Designing a minibinder against a Rieske 2Fe-2S domain-containing protein

How can two helices cover a surface that mixes greasy side chains with charges and exposed backbone? Hydrophobic groups benefit from burial, but polar groups that lose their water need new partners. That was the problem posed by the strands, loops and helical turns of this site on a Rieske 2Fe-2S domain-containing protein from Hyphomicrobiales.

The target sequence: MGIAAAPALAQGDAPNAEVASAPPQEGDYLVRASGDDQITPLTPEDITPNSAPLQAWPADSATQTVRNGSYLNLLVLTRWDPAVLSPEGQEYAAGGVVAQSAICTHEGCEVTGWVAESFWMECPCHLSRFDPRQNGAVMQGPAVRKLPALKLKLEEDKIVVAAAFDGRVGGG

The starting minibinder, 68 residues long: GKSLSDLSPEEQRRQMERFEKNFREMLEHLRKAIEEDPDNETVRENYEQYKREYEEDKRFLKAAFAQQ

In silico complex, binder last:
């Protein structure tokens, strides 16, 4: 009786639905939320510095389950020379990369805008603006609470979540 | 949700103070980073960018509140 070859890596099935809906946690890697490759763990070199955010999902390392079962888990990643990050941003960064929630703290819209002249993220619903270099600080209302952020670390080349979100995700 | 201009004068003032604090803290941080590495053109460019945005935001917010 031969040993069957291991199946290809699987993602997202019924037994992992709870994992897919769980918030990001220490040890998660990150994957692109769009495009042709939404499986490969991200490294800092995958993120163009000083540019519009890359949207990403955390993924559970034990099961390789992408945590896209809750919209609240969507992330925006940006990359910087560490010297231009605030002290808090420097504490959170890995390889110059910082991660904040993609969900606006005003009323929960997805933060999809980018103001290239300022390097600020902008929510299209009411035009709140957030500075990724200040770890998601509000630069323009009506939002008043910063975007929650994830501390990151590097394991080999891979970006890995070092702690849960530092605040409640979503509007309100 | 409300836009910034729909807020009471007191809430508008609190938001302006909050935003100004964030600008001042970042400008202070970048100024120190310039002192630590004067040859880092990226830090200097970010400092100048934040100065411009700070002055423009002050003018914009002053004009927006004056339209109340």
């Amino acid at each position: 009786m031969g040993i069957a070859a291991a199946p290809a890596l699987a993602q997202g099935d019924a037994p992992n639905a709870e994992v897919a809906s769980a918030p990001p946690q220490e040890g998660d890697y990150l994957v692109r939320a769009s495009g042709d490759d939404q499986i490969t763990p991200l490294t800092p070199e995958d993120i163009t510095p000083n540019s519009a955010p890359l949207q990403a999902w955390p993924a559970d390392s034990a099961t390789q389950t992408v945590r896209n079962g809750s919209y609240l888990n969507l992330l925006v990643l940006t990359r910087w020379d560490p010297a231009v990050l605030s002290p808090e941003g420097q504490e959170y960064a890995a390889g110059g990369v910082v991660a904040q929630s993609a969900i606006c703290t005003h009323e929960g819209c997805e933060v999809t805008g980018w103001v290239a002249e300022s390097f600020w993220m902008e929510c299209p619903c009411h035009l709140s603006r957030f500075d990724p270099r200040q770890n998601g600080a509000v630069m323009q209302g009506p939002a008043v609470r910063k975007l929650p952020a994830l501390k990151l670390k590097l394991e080999e080349d891979k970006i890995v979540v070092a702690a849960a979100f530092d605040g409640r995700v979503g509007g309100g | 949700g409300k836009s910034l201009s729909d807020l009471s004068p007191e809430e508008q003032r609190r938001q302006m103070e909050r935003f100004e604090k964030n600008f001042r803290e970042m400008l202070e941080h970048l100024r120190k980073a310039i002192e630590e590495d004067p040859d880092n053109e990226t830090v200097r460019e970010n400092y100048e960018q934040y100065k411009r945005e700070y002055e423009e935001d002050k003018r914009f917010l002053k004009a927006a509140f004056a339209q109340q």

All structures and binding effects here were computed, and would need experiments to confirm them. Edits always concern the binder, while residues in three-letter code are the target's unless stated otherwise.

1. The first mutant changed leucine 30 to lysine and glutamate 53 to alanine. The leucine had rested on Val84, the glutamate on Ser118 and Trp120. Here's what the pair did to the starting binder: it sharply lowered predicted affinity. No reliable bound structure emerged, perhaps because both patches lost their packing.

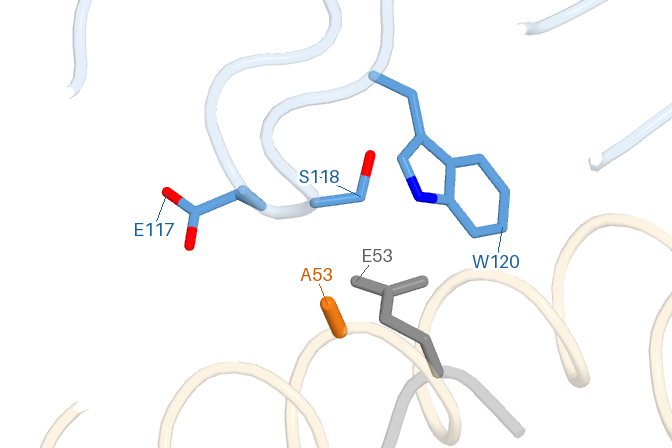
Glutamate 53 to alanine, with the old side chain gray, the new one orange and target residues Glu117, Ser118 and Trp120 blue. The close-ups each come from a single predicted structure, whose polar contacts are dashed; a bond that most other predictions lack is treated as absent in the text.

2. Next came phenylalanine 23 to tryptophan, histidine 29 to valine and asparagine 46 to glutamate. The phenylalanine had touched Trp120 and Met139, while the histidine hydrogen-bonded to the Leu85 backbone and the asparagine to Arg133. These edits probably impaired binding severely. The binder could not be placed with confidence, leaving the cause open.

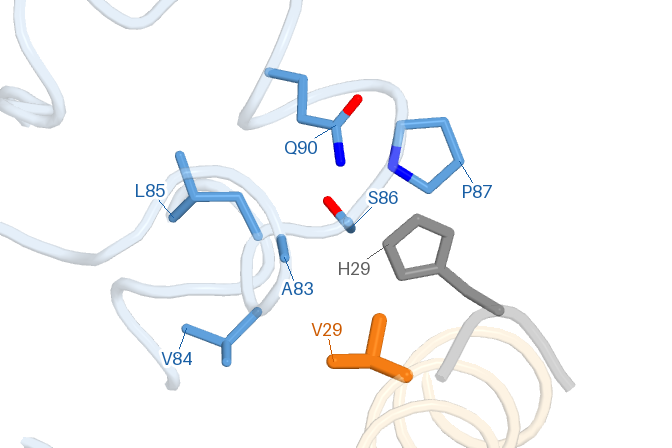
Histidine 29 to valine, beside target Leu85, Ser86 and Pro87.

3. Glutamine 15 to asparagine accompanied phenylalanine 60 to tyrosine. Only the glutamine had held a contact, with Val144. Introduced into the starting design, they produced a predicted gain in binding, and this mutant became the current lead. The asparagine merely grazed Gly141, Pro142 and Val144, and the tyrosine found no steady partner, so the contacts did not explain the gain.

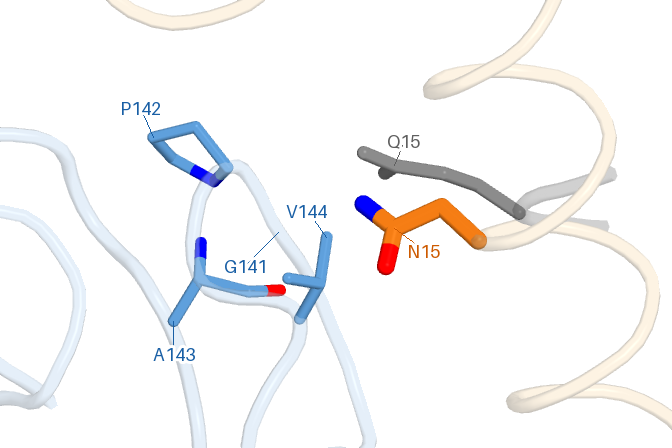
Glutamine 15 to asparagine, near target Gly141, Pro142 and Val144.

4. Serine 3 to glycine altered a loop residue off the interface, and arginine 18 to methionine one that brushed Val144. Here's what they did: they left predicted affinity about the same, and neither was kept. Methionine settled against Val138 and Val144, apparently to little benefit.

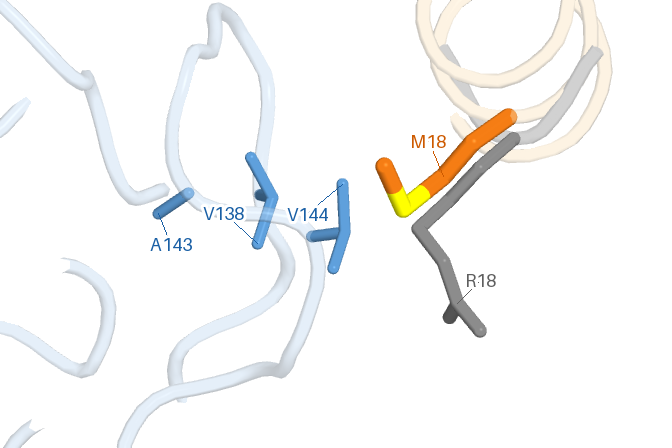
Arginine 18 to methionine, with target Val138 and Val144.

5. Leucine 7 to phenylalanine came with tyrosine 50 to arginine. The leucine had skimmed Pro142, while the tyrosine hydrogen-bonded to Asp131 and lay against Arg133. The pair probably weakened binding greatly. Phenylalanine leaned on Pro142 and arginine formed a salt bridge with Asp131, but repulsion from neighboring Arg133 may have outweighed both.

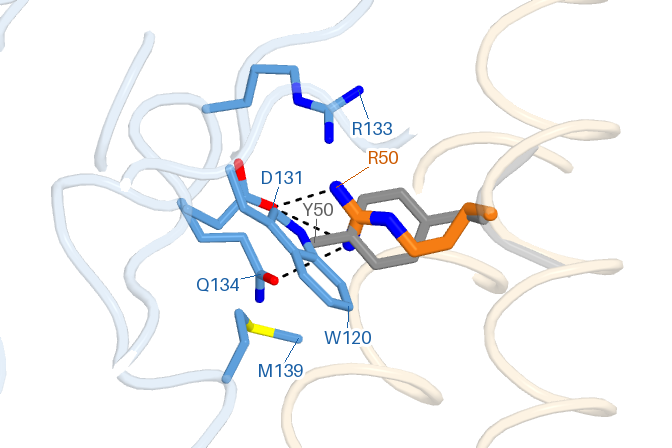
Tyrosine 50 to arginine, among target Asp131, Arg133 and Gln134.

6. Asparagine 15 to serine and tyrosine 50 to isoleucine replaced, respectively, a light contact near Val144 and the partner of Asp131 and Arg133. In the current lead, they produced a large predicted loss in binding. Serine made no lasting contact, and isoleucine kept Arg133 but lost Asp131, suggesting that packing alone was insufficient there.

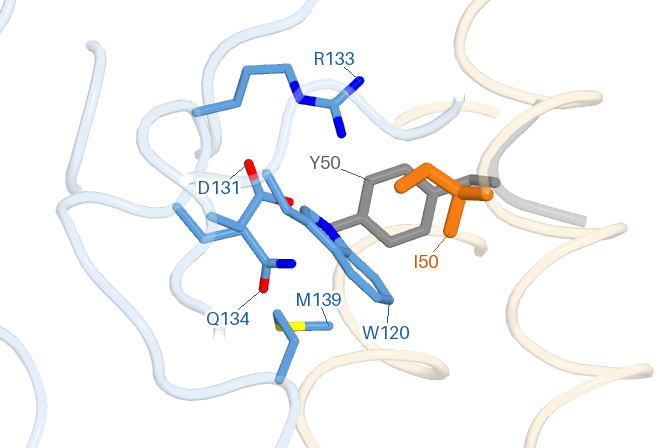
Tyrosine 50 to isoleucine, facing target Asp131 and Arg133.

7. This mutant combined arginine 18 to tyrosine, phenylalanine 19 to asparagine and asparagine 22 to glycine. The originals had, respectively, brushed Val144, covered Val138 through Gly141, and hydrogen-bonded to the Val138 backbone. Here's what happened: computed affinity fell steeply. Tyrosine reached Ala137 and Val138, and the new asparagine bonded to the Met139 backbone, but glycine gave up the Val138 bond and may have loosened the helix.

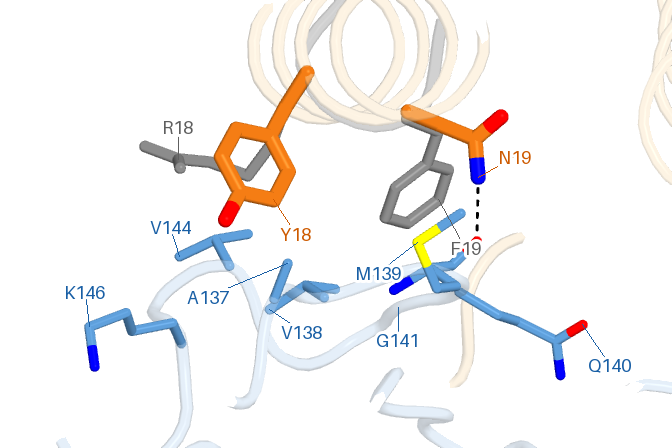
Phenylalanine 19 to asparagine and arginine 18 to tyrosine, along target Ala137, Val138 and Met139.

8. Leucine 30 to alanine, asparagine 46 to serine and arginine 52 to glutamine followed. Leucine and asparagine had both touched Val84, and arginine had grazed Glu117. The combination probably impaired binding badly. No dependable complex was modelled, though shrinking both partners of Val84 might have left it poorly covered.

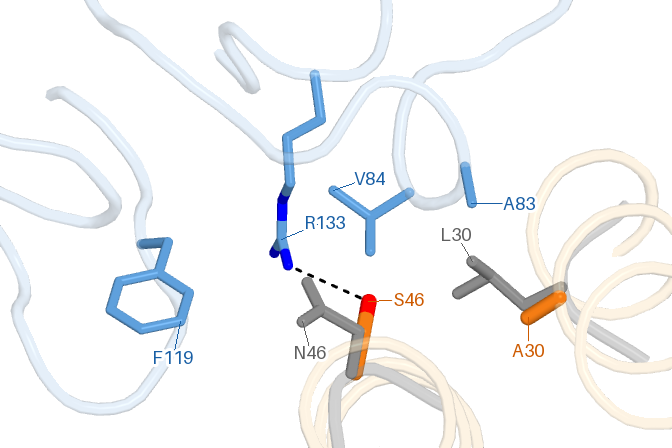
Asparagine 46 to serine and leucine 30 to alanine, around target Val84 and Arg133.

9. Arginine 18 to methionine returned at the edge of Val144, now with arginine 24 to glycine, off the interface. Introduced into the current lead, they produced essentially no change in predicted binding and were set aside. Methionine again met Val138 and Val144, while the binder's Phe19 lost some packing, possibly offsetting that.

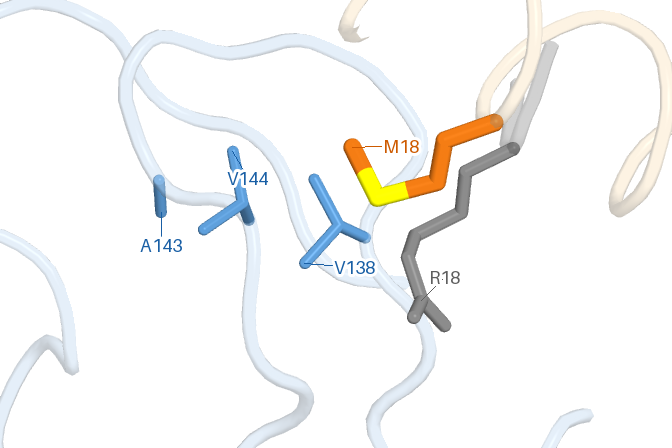
Arginine 18 to methionine, beside target Val138, Ala143 and Val144.

10. Phenylalanine 19 to methionine was paired with threonine 42 to aspartate. The ring had spanned Val138 through Gly141, and the threonine had skimmed Asp81 and Val84. Here's what these edits did: they lowered predicted affinity. Methionine held only Met139 and Gln140, and aspartate brought negative charge near Asp81; either could have been responsible.

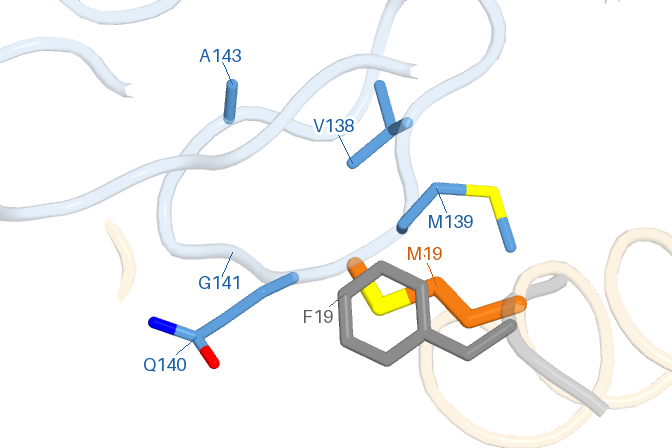
Phenylalanine 19 to methionine, with target Val138 through Gly141.

11. Phenylalanine 19 to glutamine altered the same strand contact, while methionine 26 to tryptophan replaced a side chain lying on Ser86 and Gln134. Together they probably cost a great deal of affinity. The binder's placement was uncertain, so lost hydrophobic contact and crowding by tryptophan remained guesses.

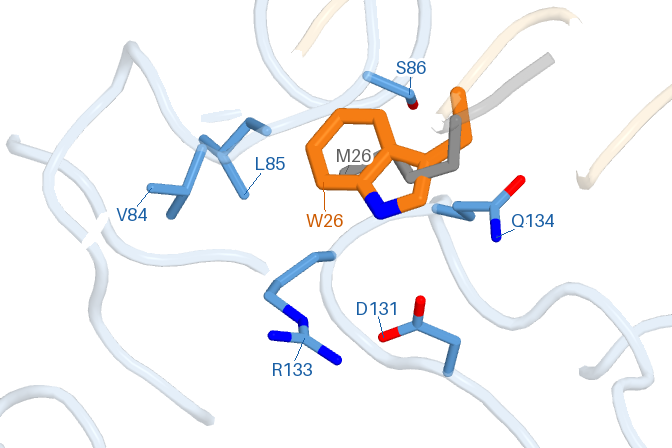
Methionine 26 to tryptophan, near target Ser86 and Gln134.

12. Arginine 18 to tryptophan, phenylalanine 19 to leucine and asparagine 22 to tyrosine reworked the face that met Val138 through Gly141 and Val144. In the current lead, they produced a heavy loss in computed binding. No convincing complex formed; tyrosine may have been too large to reproduce asparagine's bond to the target backbone.

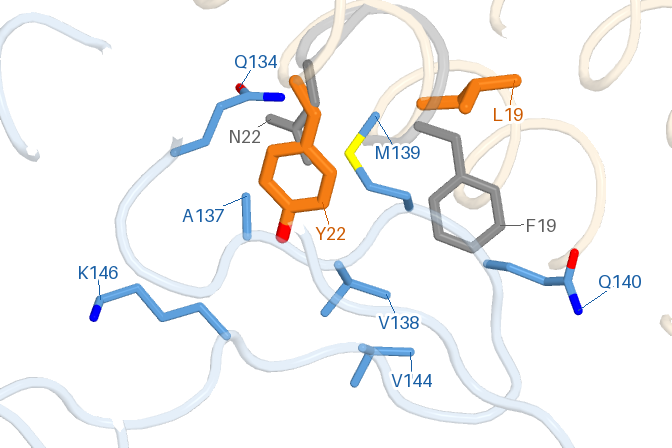
Asparagine 22 to tyrosine and phenylalanine 19 to leucine, overlaid on the earlier design's pose beside target Val138 and Met139.

13. Phenylalanine 19 to tyrosine added a hydroxyl to the ring over Met139, and valine 43 to methionine lengthened the residue touching Ala83. Here's what that did: it greatly reduced predicted affinity. Either larger side chain might have crowded the interface, but there was no trustworthy structure to check.

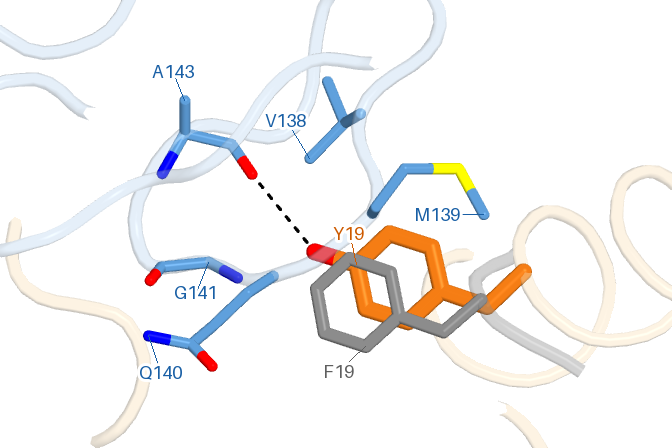
Phenylalanine 19 to tyrosine, alongside target Val138 through Gly141.

14. Phenylalanine 19 to methionine reappeared over Met139, with glutamate 53 to tyrosine at the contact with Ser118 and Trp120. The pair probably impaired binding. Methionine missed Gly141, and tyrosine traded Trp120 for Glu117, so either lost contact could have mattered.

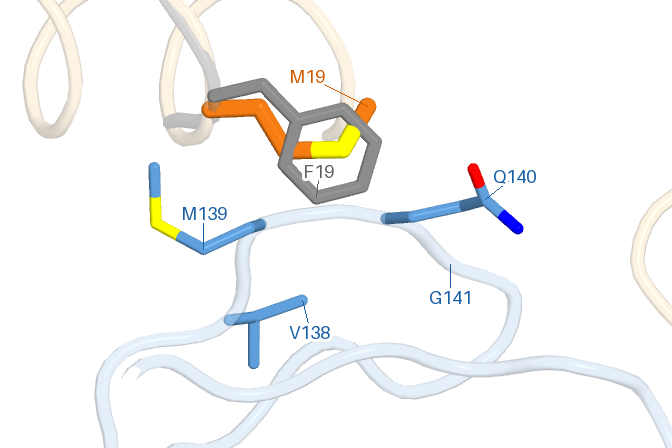
Phenylalanine 19 to methionine, near target Val138, Met139 and Gln140.

15. Histidine 29 to alanine joined glutamate 53 to lysine. The histidine had hydrogen-bonded to the backbone of Ala83 and Leu85, and the glutamate had touched Ser118 and Trp120. Placed in the current lead, they produced a large predicted loss in binding. Alanine only brushed Pro87, and lysine approached the similarly charged Arg129, both plausible penalties.

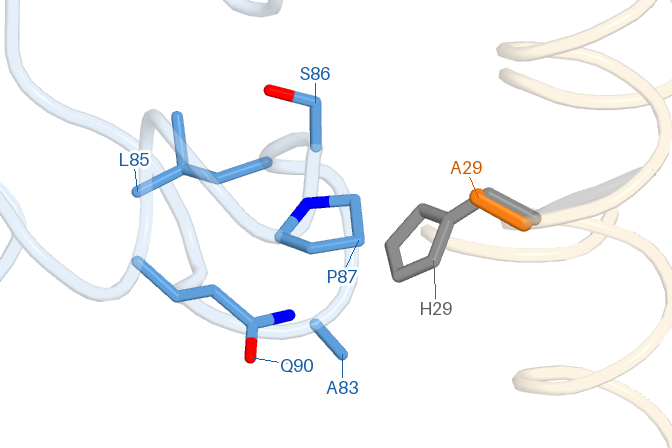
Histidine 29 to alanine, with target Ala83, Leu85 and Pro87.

16. This mutant combined phenylalanine 19 to valine, asparagine 46 to alanine and phenylalanine 65 to alanine. The first residue had covered Val138 through Gly141, the second had touched Val84 and bonded to Arg133, and the third had no steady partner. Here's what they did: they greatly raised predicted affinity, and all three entered the current lead. Valine retained Val138 and Met139, alanine 46 retained Val84, and the binder's Asn15 gained a bond to the Ala143 backbone and packing against Val144. Smaller side chains may have let the helices seat better, although no single edit could be credited.

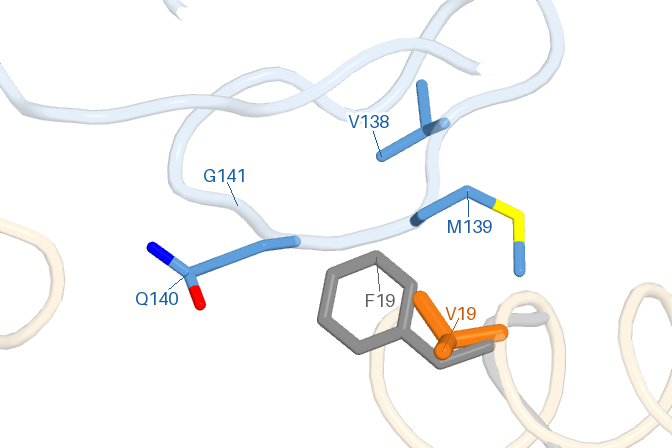
Phenylalanine 19 to valine, beside target Val138 and Met139.

17. Methionine 16 to lysine, off the interface, accompanied arginine 18 to methionine, where the arginine now rested on Val144. They probably made little difference to binding and were not retained. The new methionine added Val138, but the binder's Asn15 slipped off Val144, perhaps an even trade.

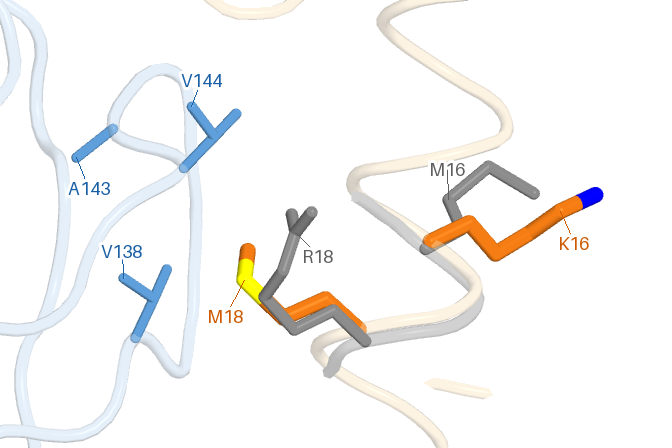
Arginine 18 to methionine and methionine 16 to lysine, with target Val138 and Val144.

18. Next were lysine 2 to glutamate, asparagine 22 to aspartate and methionine 26 to tyrosine. The lysine had lacked a steady partner, the asparagine had bonded to the Val138 backbone, and the methionine had touched Ser86 and Gln134. In the current lead, they produced a steep loss in modelled binding. Tyrosine bonded to the Val84 backbone, but the binder's bonds to Val138, Ala143 and Glu117 disappeared, likely a greater cost.

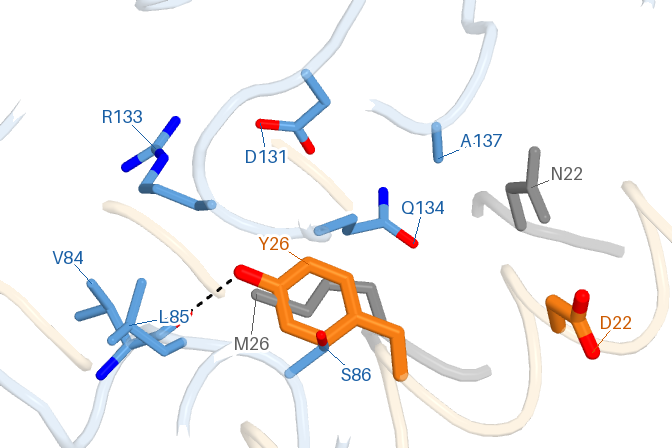
Methionine 26 to tyrosine and asparagine 22 to aspartate, near target Val84, Ser86 and Gln134.

19. Asparagine 22 to aspartate and methionine 26 to phenylalanine revisited those partners of Val138, Ser86 and Gln134. They probably impaired binding severely. Phenylalanine kept methionine's contacts and added Leu85, but aspartate only grazed Gln134, and the Val138 and Ala143 bonds vanished again. Aspartate lacks asparagine's hydrogen bond donor, making it the likelier culprit.

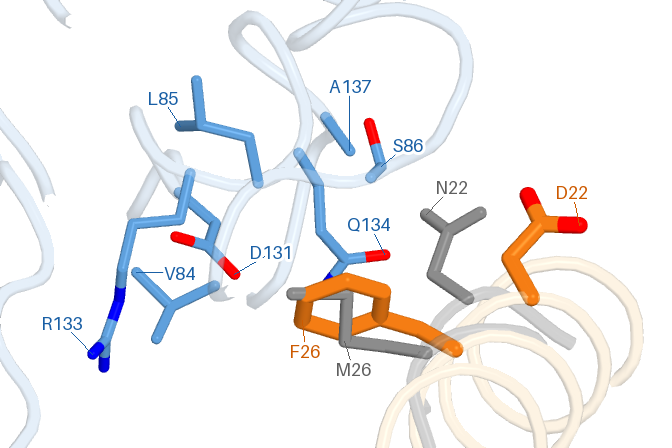
Methionine 26 to phenylalanine and asparagine 22 to aspartate, near target Leu85, Ser86 and Gln134.

The best design was mutant 16, predicted to bind far better than the start. It carried glutamine 15 to asparagine, phenylalanine 19 to valine, asparagine 46 to alanine, phenylalanine 60 to tyrosine and phenylalanine 65 to alanine.

Its sequence: GKSLSDLSPEEQRRNMERVEKNFREMLEHLRKAIEEDPDNETVREAYEQYKREYEEDKRYLKAAAAQQ

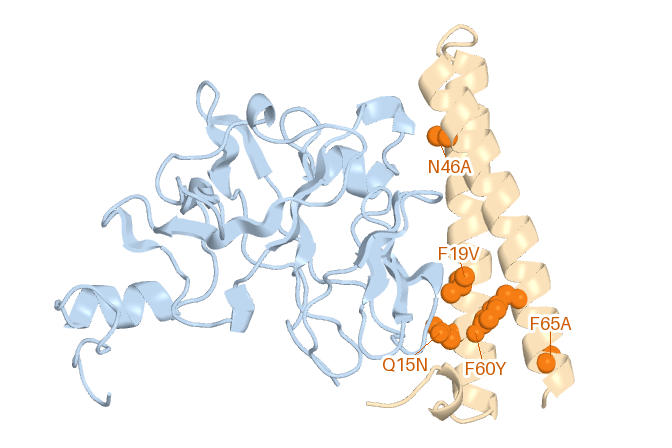
The final complex, with the target pale blue, the binder pale orange and side chains that differ from the start as orange spheres.

So what did this target want? On the binder's first helix, the predictions favored side chains that hydrogen-bond to target backbone: asparagine 15 to Ala143, asparagine 22 to Val138 and histidine 29 to Leu85. Between these they favored hydrophobic packing, with a compact valine at 19, phenylalanine 23 against Trp120 and Met139, and a flexible methionine at 26. Position 18 accepted arginine or methionine.

On the second helix, they favored small nonpolar residues at 43 and 46 against Ala83 and Val84, tyrosine 50 bonding to Asp131 and Arg133, and glutamate 53 against Ser118 and Trp120. The binder's Gln49 also supplied hydrogen bonds but was never varied. Because edits always came in groups, the cautions are inferences: the predictions favored keeping the bonds to target backbone, avoiding aromatic bulk at binder positions 22 and 26, and keeping like charges away from the target's Asp81, Arg129 and Arg133.